Ranking minibinder variants against an SH3b domain-containing protein

A tryptophan stood out at the binding site of the target, an SH3b domain-containing protein. Set in a helix, it offered a broad ring for packing and a ring NH for hydrogen bonding. All structures and binding outcomes described here came from computation, and none from experiment.

Target sequence: MNRKLRRTLASAACALALAAGTLLGTAATAHADGHGSGWYGVWAANVNIRTGGEWCQIAPSVDRCPNVQAQVGAPRAVFVYCQVEGDQVVGGNPYWVWVATTDNTRGYMASYYLNNRTDWIDGLPLC

Starting binder sequence: MYPSDPAEYERLRVEVRALIREYRAAGRAGDTAGADRVHDEIERLYPSDVLSAILEDIINIGYQ

Co-folded model of the target and the binder:
């Protein structure tokens, strides 16, 4: 039932506790500040911008968001409105973002493909 | 279909957001059966048009 306890594995006083604690002070101002909603680059080719029904909006995935509205790829950017935990993890990143292309095509894409250092983007609202 | 009373609509919005948080928390915990139960509960309780309207309100903040 709760066999996916990866979070507890990371939290069980493991080696990562020191790294997380020490990095907060050094990165306090750089990554999250000013990155809220706005334009983010895309590093991969042919990233699908997807739509679907209500469950696509609640927790997106390829299955829930079957309609590909556009593809974007480097060096293009997308305007990112908000982020949400998806029904599918892509590249180890559990988050998806609601975006618009430069020609105002809207949909979800996996946050993994954004040029951004963290999975969760500080200052970006929840969808 | 939509409640005409603004207080009732706000109560529905709060209720739907709470269930969505519960669904997402179950997913984070790897509790697939729990996530499925909340998924089924949301579908049982809310017509598609009500759920769509509430979700669109949630997403549209900050658009423009």
């Amino acid at each position: 039932m709760n066999r996916k306890l990866r979070r507890t594995l990371a939290s069980a006083a493991c080696a990562l506790a020191l790294a997380a604690g020490t990095l907060l002070g050094t990165a306090a101002t750089a990554h999250a500040d000013g990155h809220g909603s706005g334009w983010y680059g895309v590093w991969a080719a042919n990233v699908n911008i997807r739509t679907g029904g209500e469950w696509c909006q609640i927790a997106p995935s390829v299955d829930r968001c079957p309609n590909v509205q556009a593809q974007v790829g480097a060096p293009r950017a997308v305007f990112v409105y908000c982020q949400v935990e998806g029904d599918q993890v892509v590249g180890g990143n559990p988050y998806w973002v609601w975006v618009a292309t430069t020609d105002n095509t809207r949909g979800y894409m996996a946050s993994y493909y954004l040029n951004n250092r963290t999975d969760w983007i500080d200052g970006l609202p929840l969808c | 279909m939509y409640p005409s009373d603004p207080a009732e609509y706000e109560r529905l919005r709060v209720e739907v957001r709470a269930l969505i948080r519960e669904y997402r928390a179950a997913g984070r915990a790897g509790d697939t059966a729990g996530a499925d139960r909340v998924h089924d509960e949301i579908e049982r309780l809310y017509p598609s048009d009500v759920l769509s309207a509430i979700l669109e309100d949630i997403i549209n903040i900050g658009y423009q």

The 64-residue minibinder met the target with three helices. Helix 2 lay against that tryptophan, W55. Helix 1 reached target W55, I58, R64, V84 and E85, while helix 3 ran from target E54 to W98 and Y81. Each round tried one swap on the current lead, the best design up to that point.

Round 1. Looking at Y63F, the predicted binding verdict was neutral. Near the end of helix 3, the tyrosine had rested against target Y81. Phenylalanine kept the ring without its hydroxyl and reached target C82 and W98 as well. The hydroxyl seemed dispensable, but the wider contact brought no clear benefit, and the starting design remained the current lead.

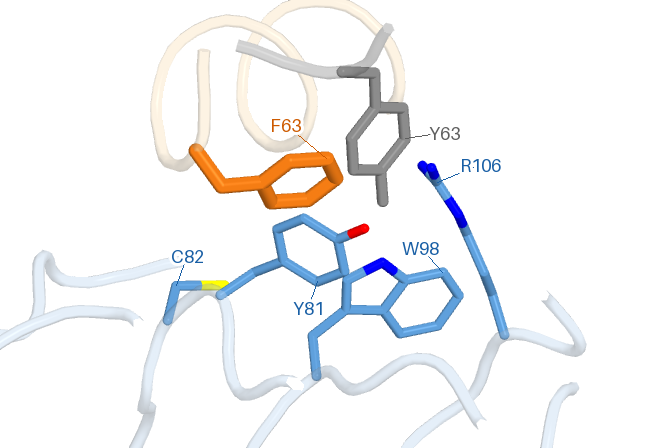
Y63F near target Y81, C82, W98 and R106, with the old binder laid onto the new pose, the old side chain gray, the new one orange and target residues blue. Each close-up shows one of several predicted models, with close polar atoms joined by dashes; the text counts only contacts that most of the models share.

Round 2. For Y23F against the target, the prediction was unfavorable. This helix 1 tyrosine had lain against target W55 and I58 and formed a hydrogen bond with target R64. Phenylalanine preserved the packing but had no hydroxyl for the bond, which probably explained the decline. The binder kept Y23.

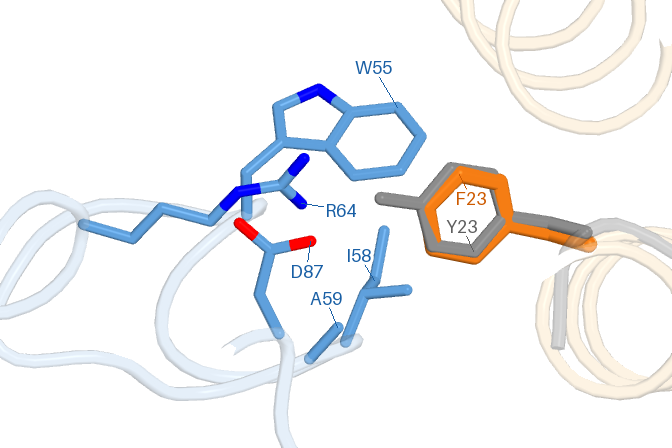
Y23F with target W55, I58, A59, R64 and D87.

Round 3. L51Y probably impaired binding, and by a large predicted margin. The leucine in helix 3 had packed against target E54, whose side chain has a nonpolar stretch below its charge. With tyrosine, the binder could not be placed reliably on the target. The ring may have been too bulky, though there were no dependable contacts to confirm this. The swap was dropped.

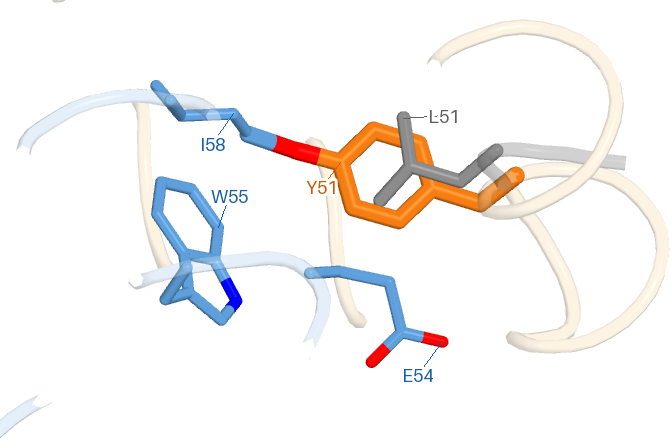
L51Y with target E54, W55 and I58.

Round 4. In the event of I42F, affinity for the target was expected to decrease sharply. The isoleucine in helix 2 had sat against target W55, and the variant gave no trustworthy model of the complex. Aromatic rings can pack well together when they have room, so perhaps this space was too tight for phenylalanine. Isoleucine stayed.

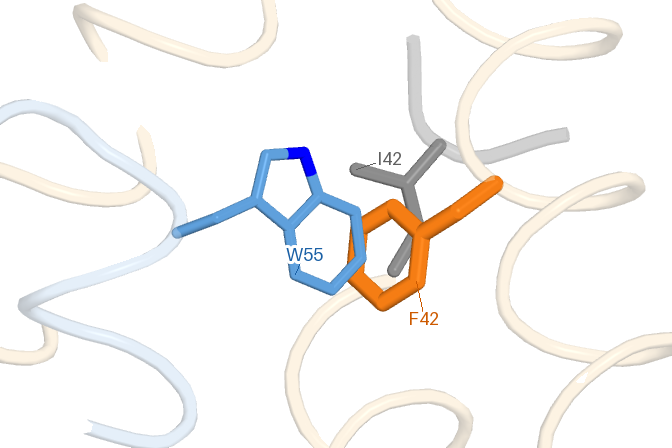
I42F beside target W55.

Round 5. With L51S, the predicted affinity of the binder for the target fell steeply. A small polar serine replaced the leucine that had leaned on target E54, and the arrangement of the two proteins became uncertain. Taken with the tyrosine result, this suggested that the position needed a medium-sized hydrophobic side chain, possibly also to steady helix 3. Leucine was retained.

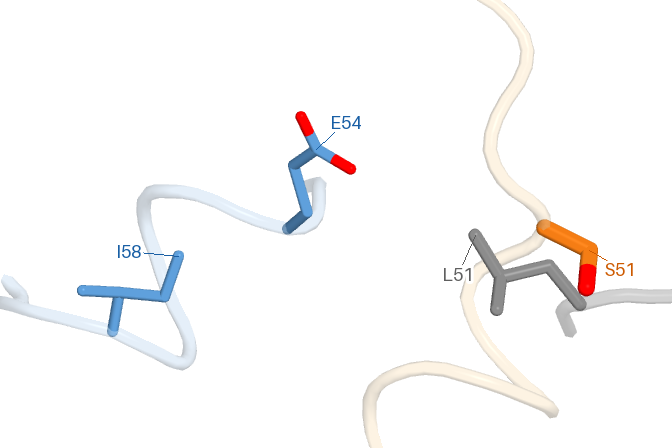
L51S with target E54 and I58.

Round 6. With R24Q, the binder was predicted to bind the target less avidly. In helix 1, arginine had hydrogen-bonded to the backbone of target I58 and packed against target V84. The shorter glutamine only grazed those residues and target E85. Binder R21 gained contact with target L126 and a bond to the backbone of target C127, apparently too little compensation. The swap was set aside.

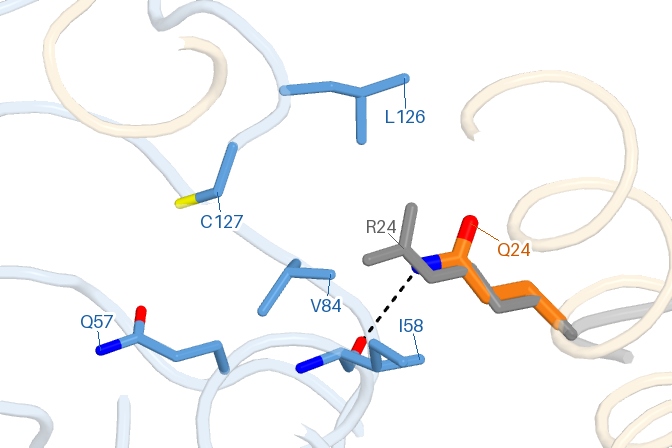
R24Q with target Q57, I58, V84, L126 and C127.

Round 7. Looking at Y63V, the computed verdict on binding was neutral. Valine, although much smaller, touched target Y81 as tyrosine had done. This end of helix 3 therefore seemed to have no special need for an aromatic ring. The current lead was unchanged.

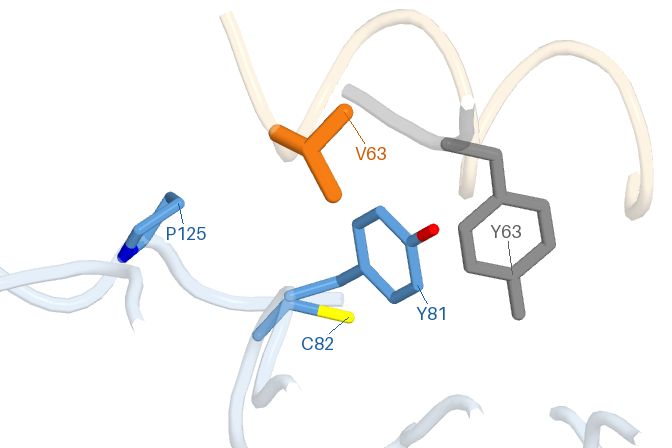
Y63V near target Y81, C82 and P125, with the old binder overlaid on the new pose.

Round 8. For I42L, the predicted effect on binding was unfavorable. Both side chains packed against target W55 from helix 2, so the contacts did not explain the difference. Leucine has the same volume as isoleucine but branches one carbon farther out, which hinted that exact shape mattered here. The binder kept I42.

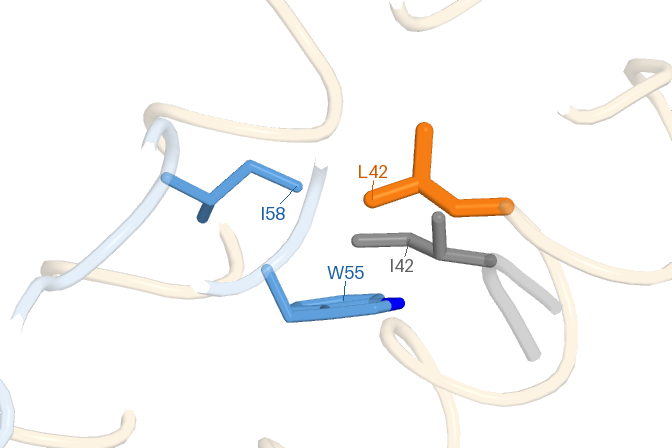
I42L with target W55 and I58.

Round 9. H39R probably made little difference to binding, as modelled. Arginine took over the histidine's contact with target W55 from helix 2, but also brought a positive charge close to target R64. Any repulsion may have been weak or offset by packing along the ring. The swap was not carried forward.

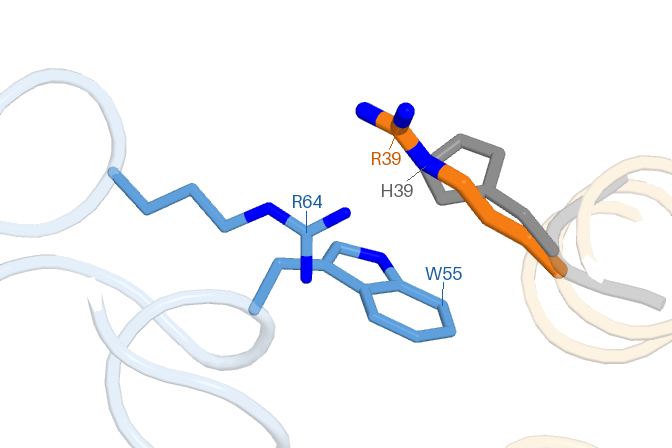
H39R with target W55 and R64.

Round 10. In the case of R24H, affinity for the target was expected to increase. Histidine kept the hydrogen bond to the backbone of target I58 and packed against target A59 and E85 in place of V84. Elsewhere, binder Y23 traded target I58 for D87, and binder Y63 left target Y81. Unlike glutamine, the compact ring held the backbone bond, and it perhaps fitted more snugly than arginine. This variant became the current lead.

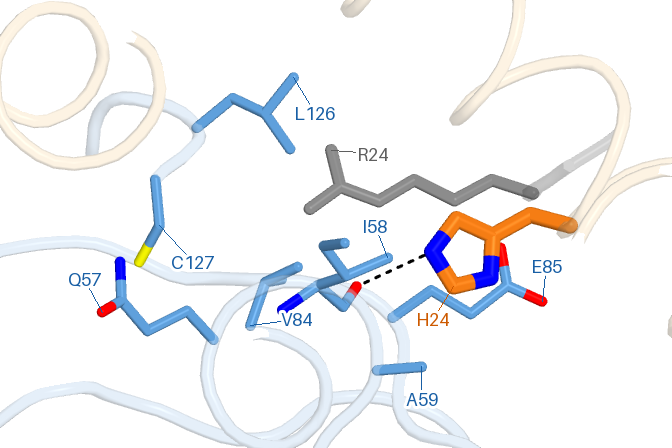
R24H with nearby target residues, including I58, A59, V84 and E85.

Round 11. With L55M, the computed affinity for the target fell. In the current lead, this helix 3 leucine nestled among target E54, Q57 and I58. Methionine lost the E54 contact, and the binder shifted on the target, while its Y63 regained target Y81. A branched side chain probably seated the helix better than a flexible, linear one. Leucine stayed.

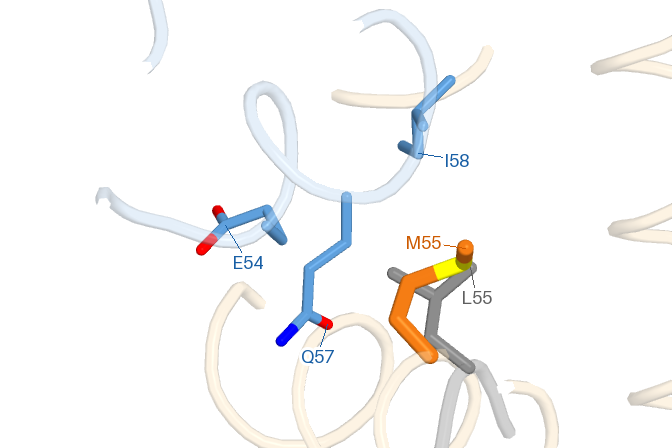
L55M with target E54, Q57 and I58.

Round 12. With E43V, the binder was expected to hold the target far less avidly. The helix 2 glutamate had made a hydrogen bond to target W55, presumably through the ring NH, whereas valine could only pack there. Binder Y23 also lost its bond and packing with target D87 and returned to target I58. Nonpolar contact seemed a poor substitute for these polar links, and glutamate was kept.

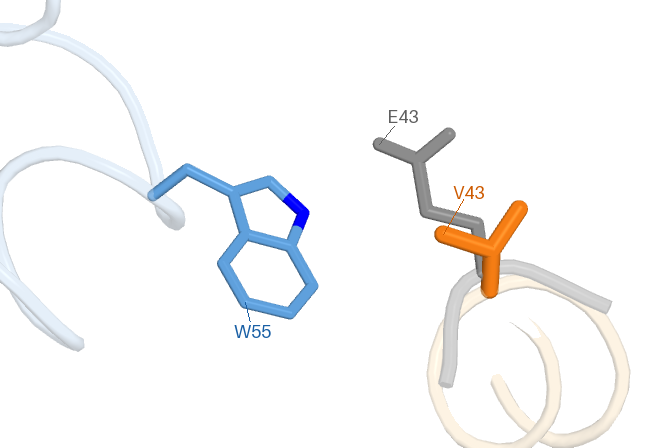
E43V beside target W55.

Round 13. Looking at R17V, the predicted verdict was neutral. Arginine in helix 1 had bonded to the backbone of target C127, while valine made no lasting contact with the target. Meanwhile, the backbone of binder L55 gained a hydrogen bond to target Q57, and binder Y63 met target Y81 and bonded to target W98. These gains may have balanced the loss. The current lead kept R17.

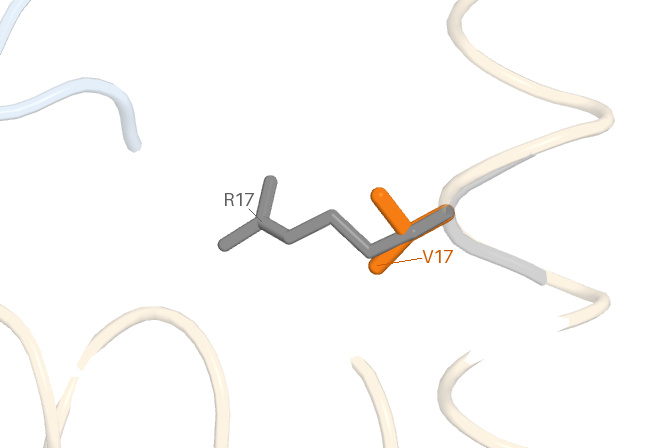
R17V, with the old binder overlaid on the new pose and no target residue close enough to draw.

Round 14. For Y63M against the target, the prediction was favorable. In the current lead, the tyrosine packed only against target W98. Methionine spanned both Y81 and W98 of the target, and the backbone of binder L55 bonded to target Q57. Its flexible, sulfur-bearing chain may have fitted these rings especially well, although phenylalanine had reached both without benefit in the starting design, so the contacts alone did not explain the gain. Y63M joined R24H in the current lead.

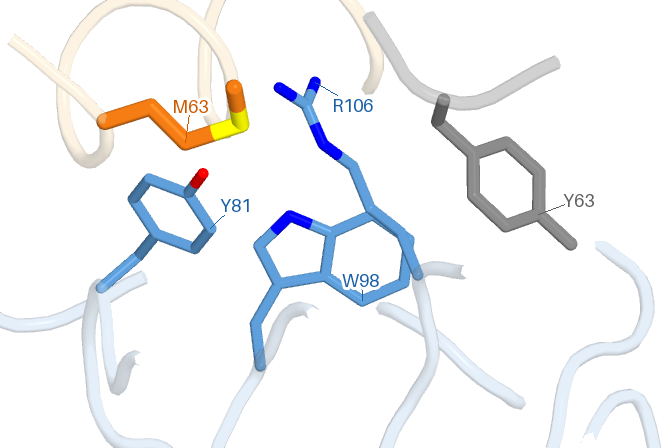
Y63M near target Y81, W98 and R106, with the old binder overlaid on the new pose.

Round 15. I42M probably impaired binding, according to the prediction. Methionine still lay against target W55, but binder Y23 lost its packing with target D87, and the backbone bond from binder L55 to target Q57 disappeared. Since phenylalanine and leucine had also fared worse, isoleucine's branch close to the backbone seemed to suit this spot in helix 2. It was retained.

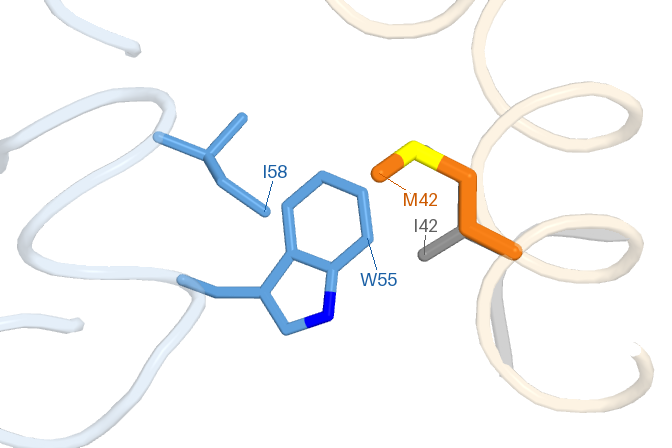
I42M with target W55 and I58.

Round 16. In the event of G62A, affinity for the target was predicted to increase. Glycine, late in helix 3, had merely brushed target Y81, C82, P125 and L126. Alanine settled against target C82 and C127, and binder I59 also gained contact with C127. The added methyl group probably filled a small gap, and alanine's greater preference for helices may have helped. The swap was added to the current lead.

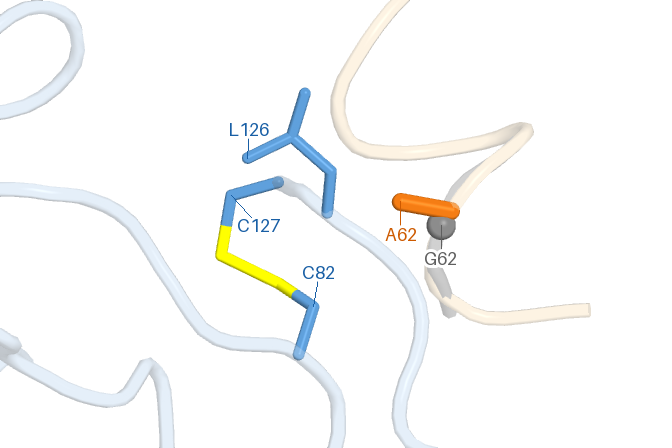
G62A with target C82, L126 and C127.

Round 17. With E56T, the modelled affinity stayed about where it was. Both glutamate and threonine at this helix 3 position made only glancing contact with target Q57. Removing the charge and shortening the side chain apparently mattered little at the edge of the interface. The swap was not adopted.

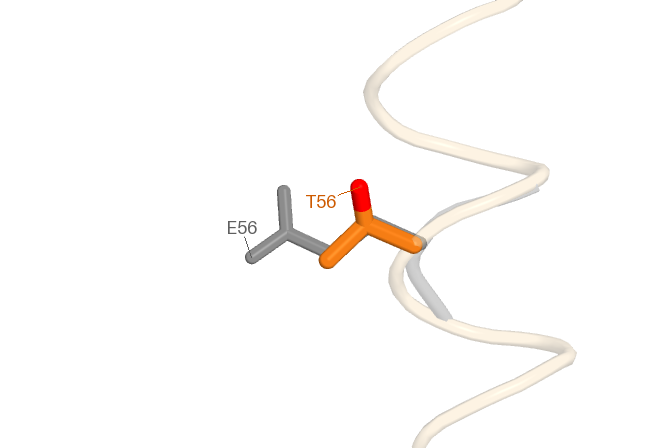
E56T, with no target residue close enough to draw.

Round 18. With S48N, the binder was predicted to bind much as before. Serine, early in helix 3, had hydrogen-bonded to target E54, which asparagine only skimmed. Binder S52 gained packing against the same glutamate, possibly making up for the lost bond. The current lead kept its serine.

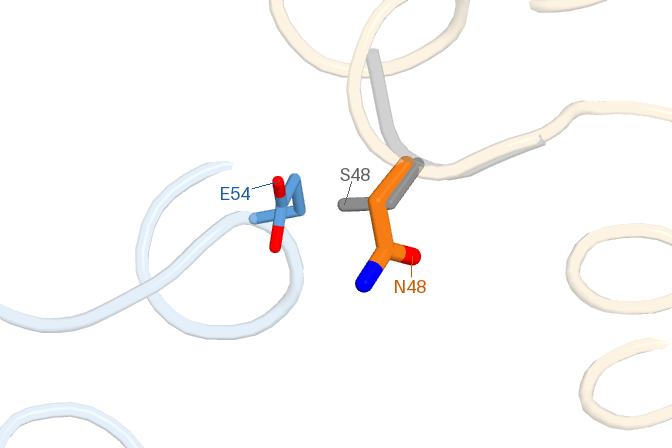
S48N beside target E54.

Round 19. Looking at M1Q, the computed binding verdict was neutral. The binder's first residue lay in a loop, where neither methionine nor the more polar glutamine engaged the target consistently. There was probably little at the interface for this swap to alter, and it was left out.

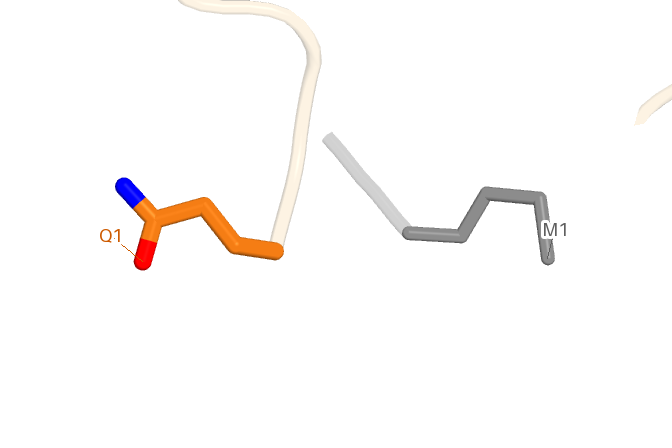
M1Q, with the old binder overlaid on the new pose and no target residue near enough to show.

The best design overall carried R24H, G62A and Y63M. It ranked far above the starting design, and its interface was predicted with confidence.

Final binder sequence: MYPSDPAEYERLRVEVRALIREYHAAGRAGDTAGADRVHDEIERLYPSDVLSAILEDIINIAMQ

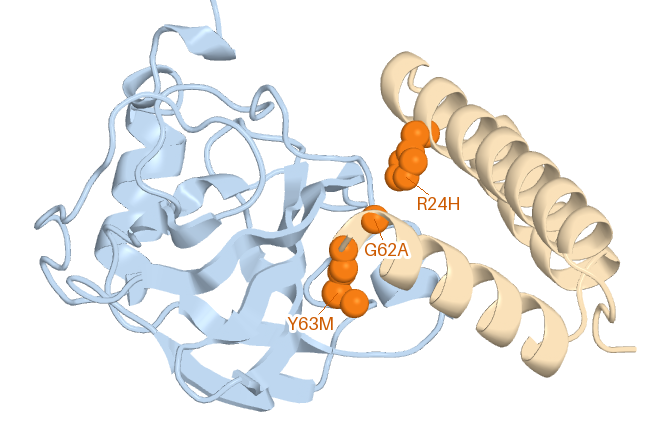
The whole final complex, with the target pale blue, the binder pale orange and side chains that differ from the start as orange spheres.

Around target W55, the predictions favored close packing combined with hydrogen bonds. Binder position 42 did best with isoleucine, and position 43 with a glutamate able to bond to the tryptophan, while position 39 accepted histidine or arginine. In helix 1, they favored tyrosine at 23, bonding to target R64 and D87, and histidine at 24, holding the backbone of target I58. Binder R28 formed a salt bridge with target E85 but was never varied.

Along helix 3, the predictions favored leucines at binder positions 51 and 55 against the target helix bearing E54, Q57 and I58. Farther on, they preferred alanine to glycine at 62, beside target C82 and C127, and methionine at 63, against target Y81 and W98. The swaps tried at binder positions 1, 17, 48 and 56 made little difference. The changes to avoid, on these predictions, were reshaping the binder's I42 or L55, putting a bulky ring or a small polar group at 51, and giving up the hydrogen bonds made from positions 23, 24 and 43.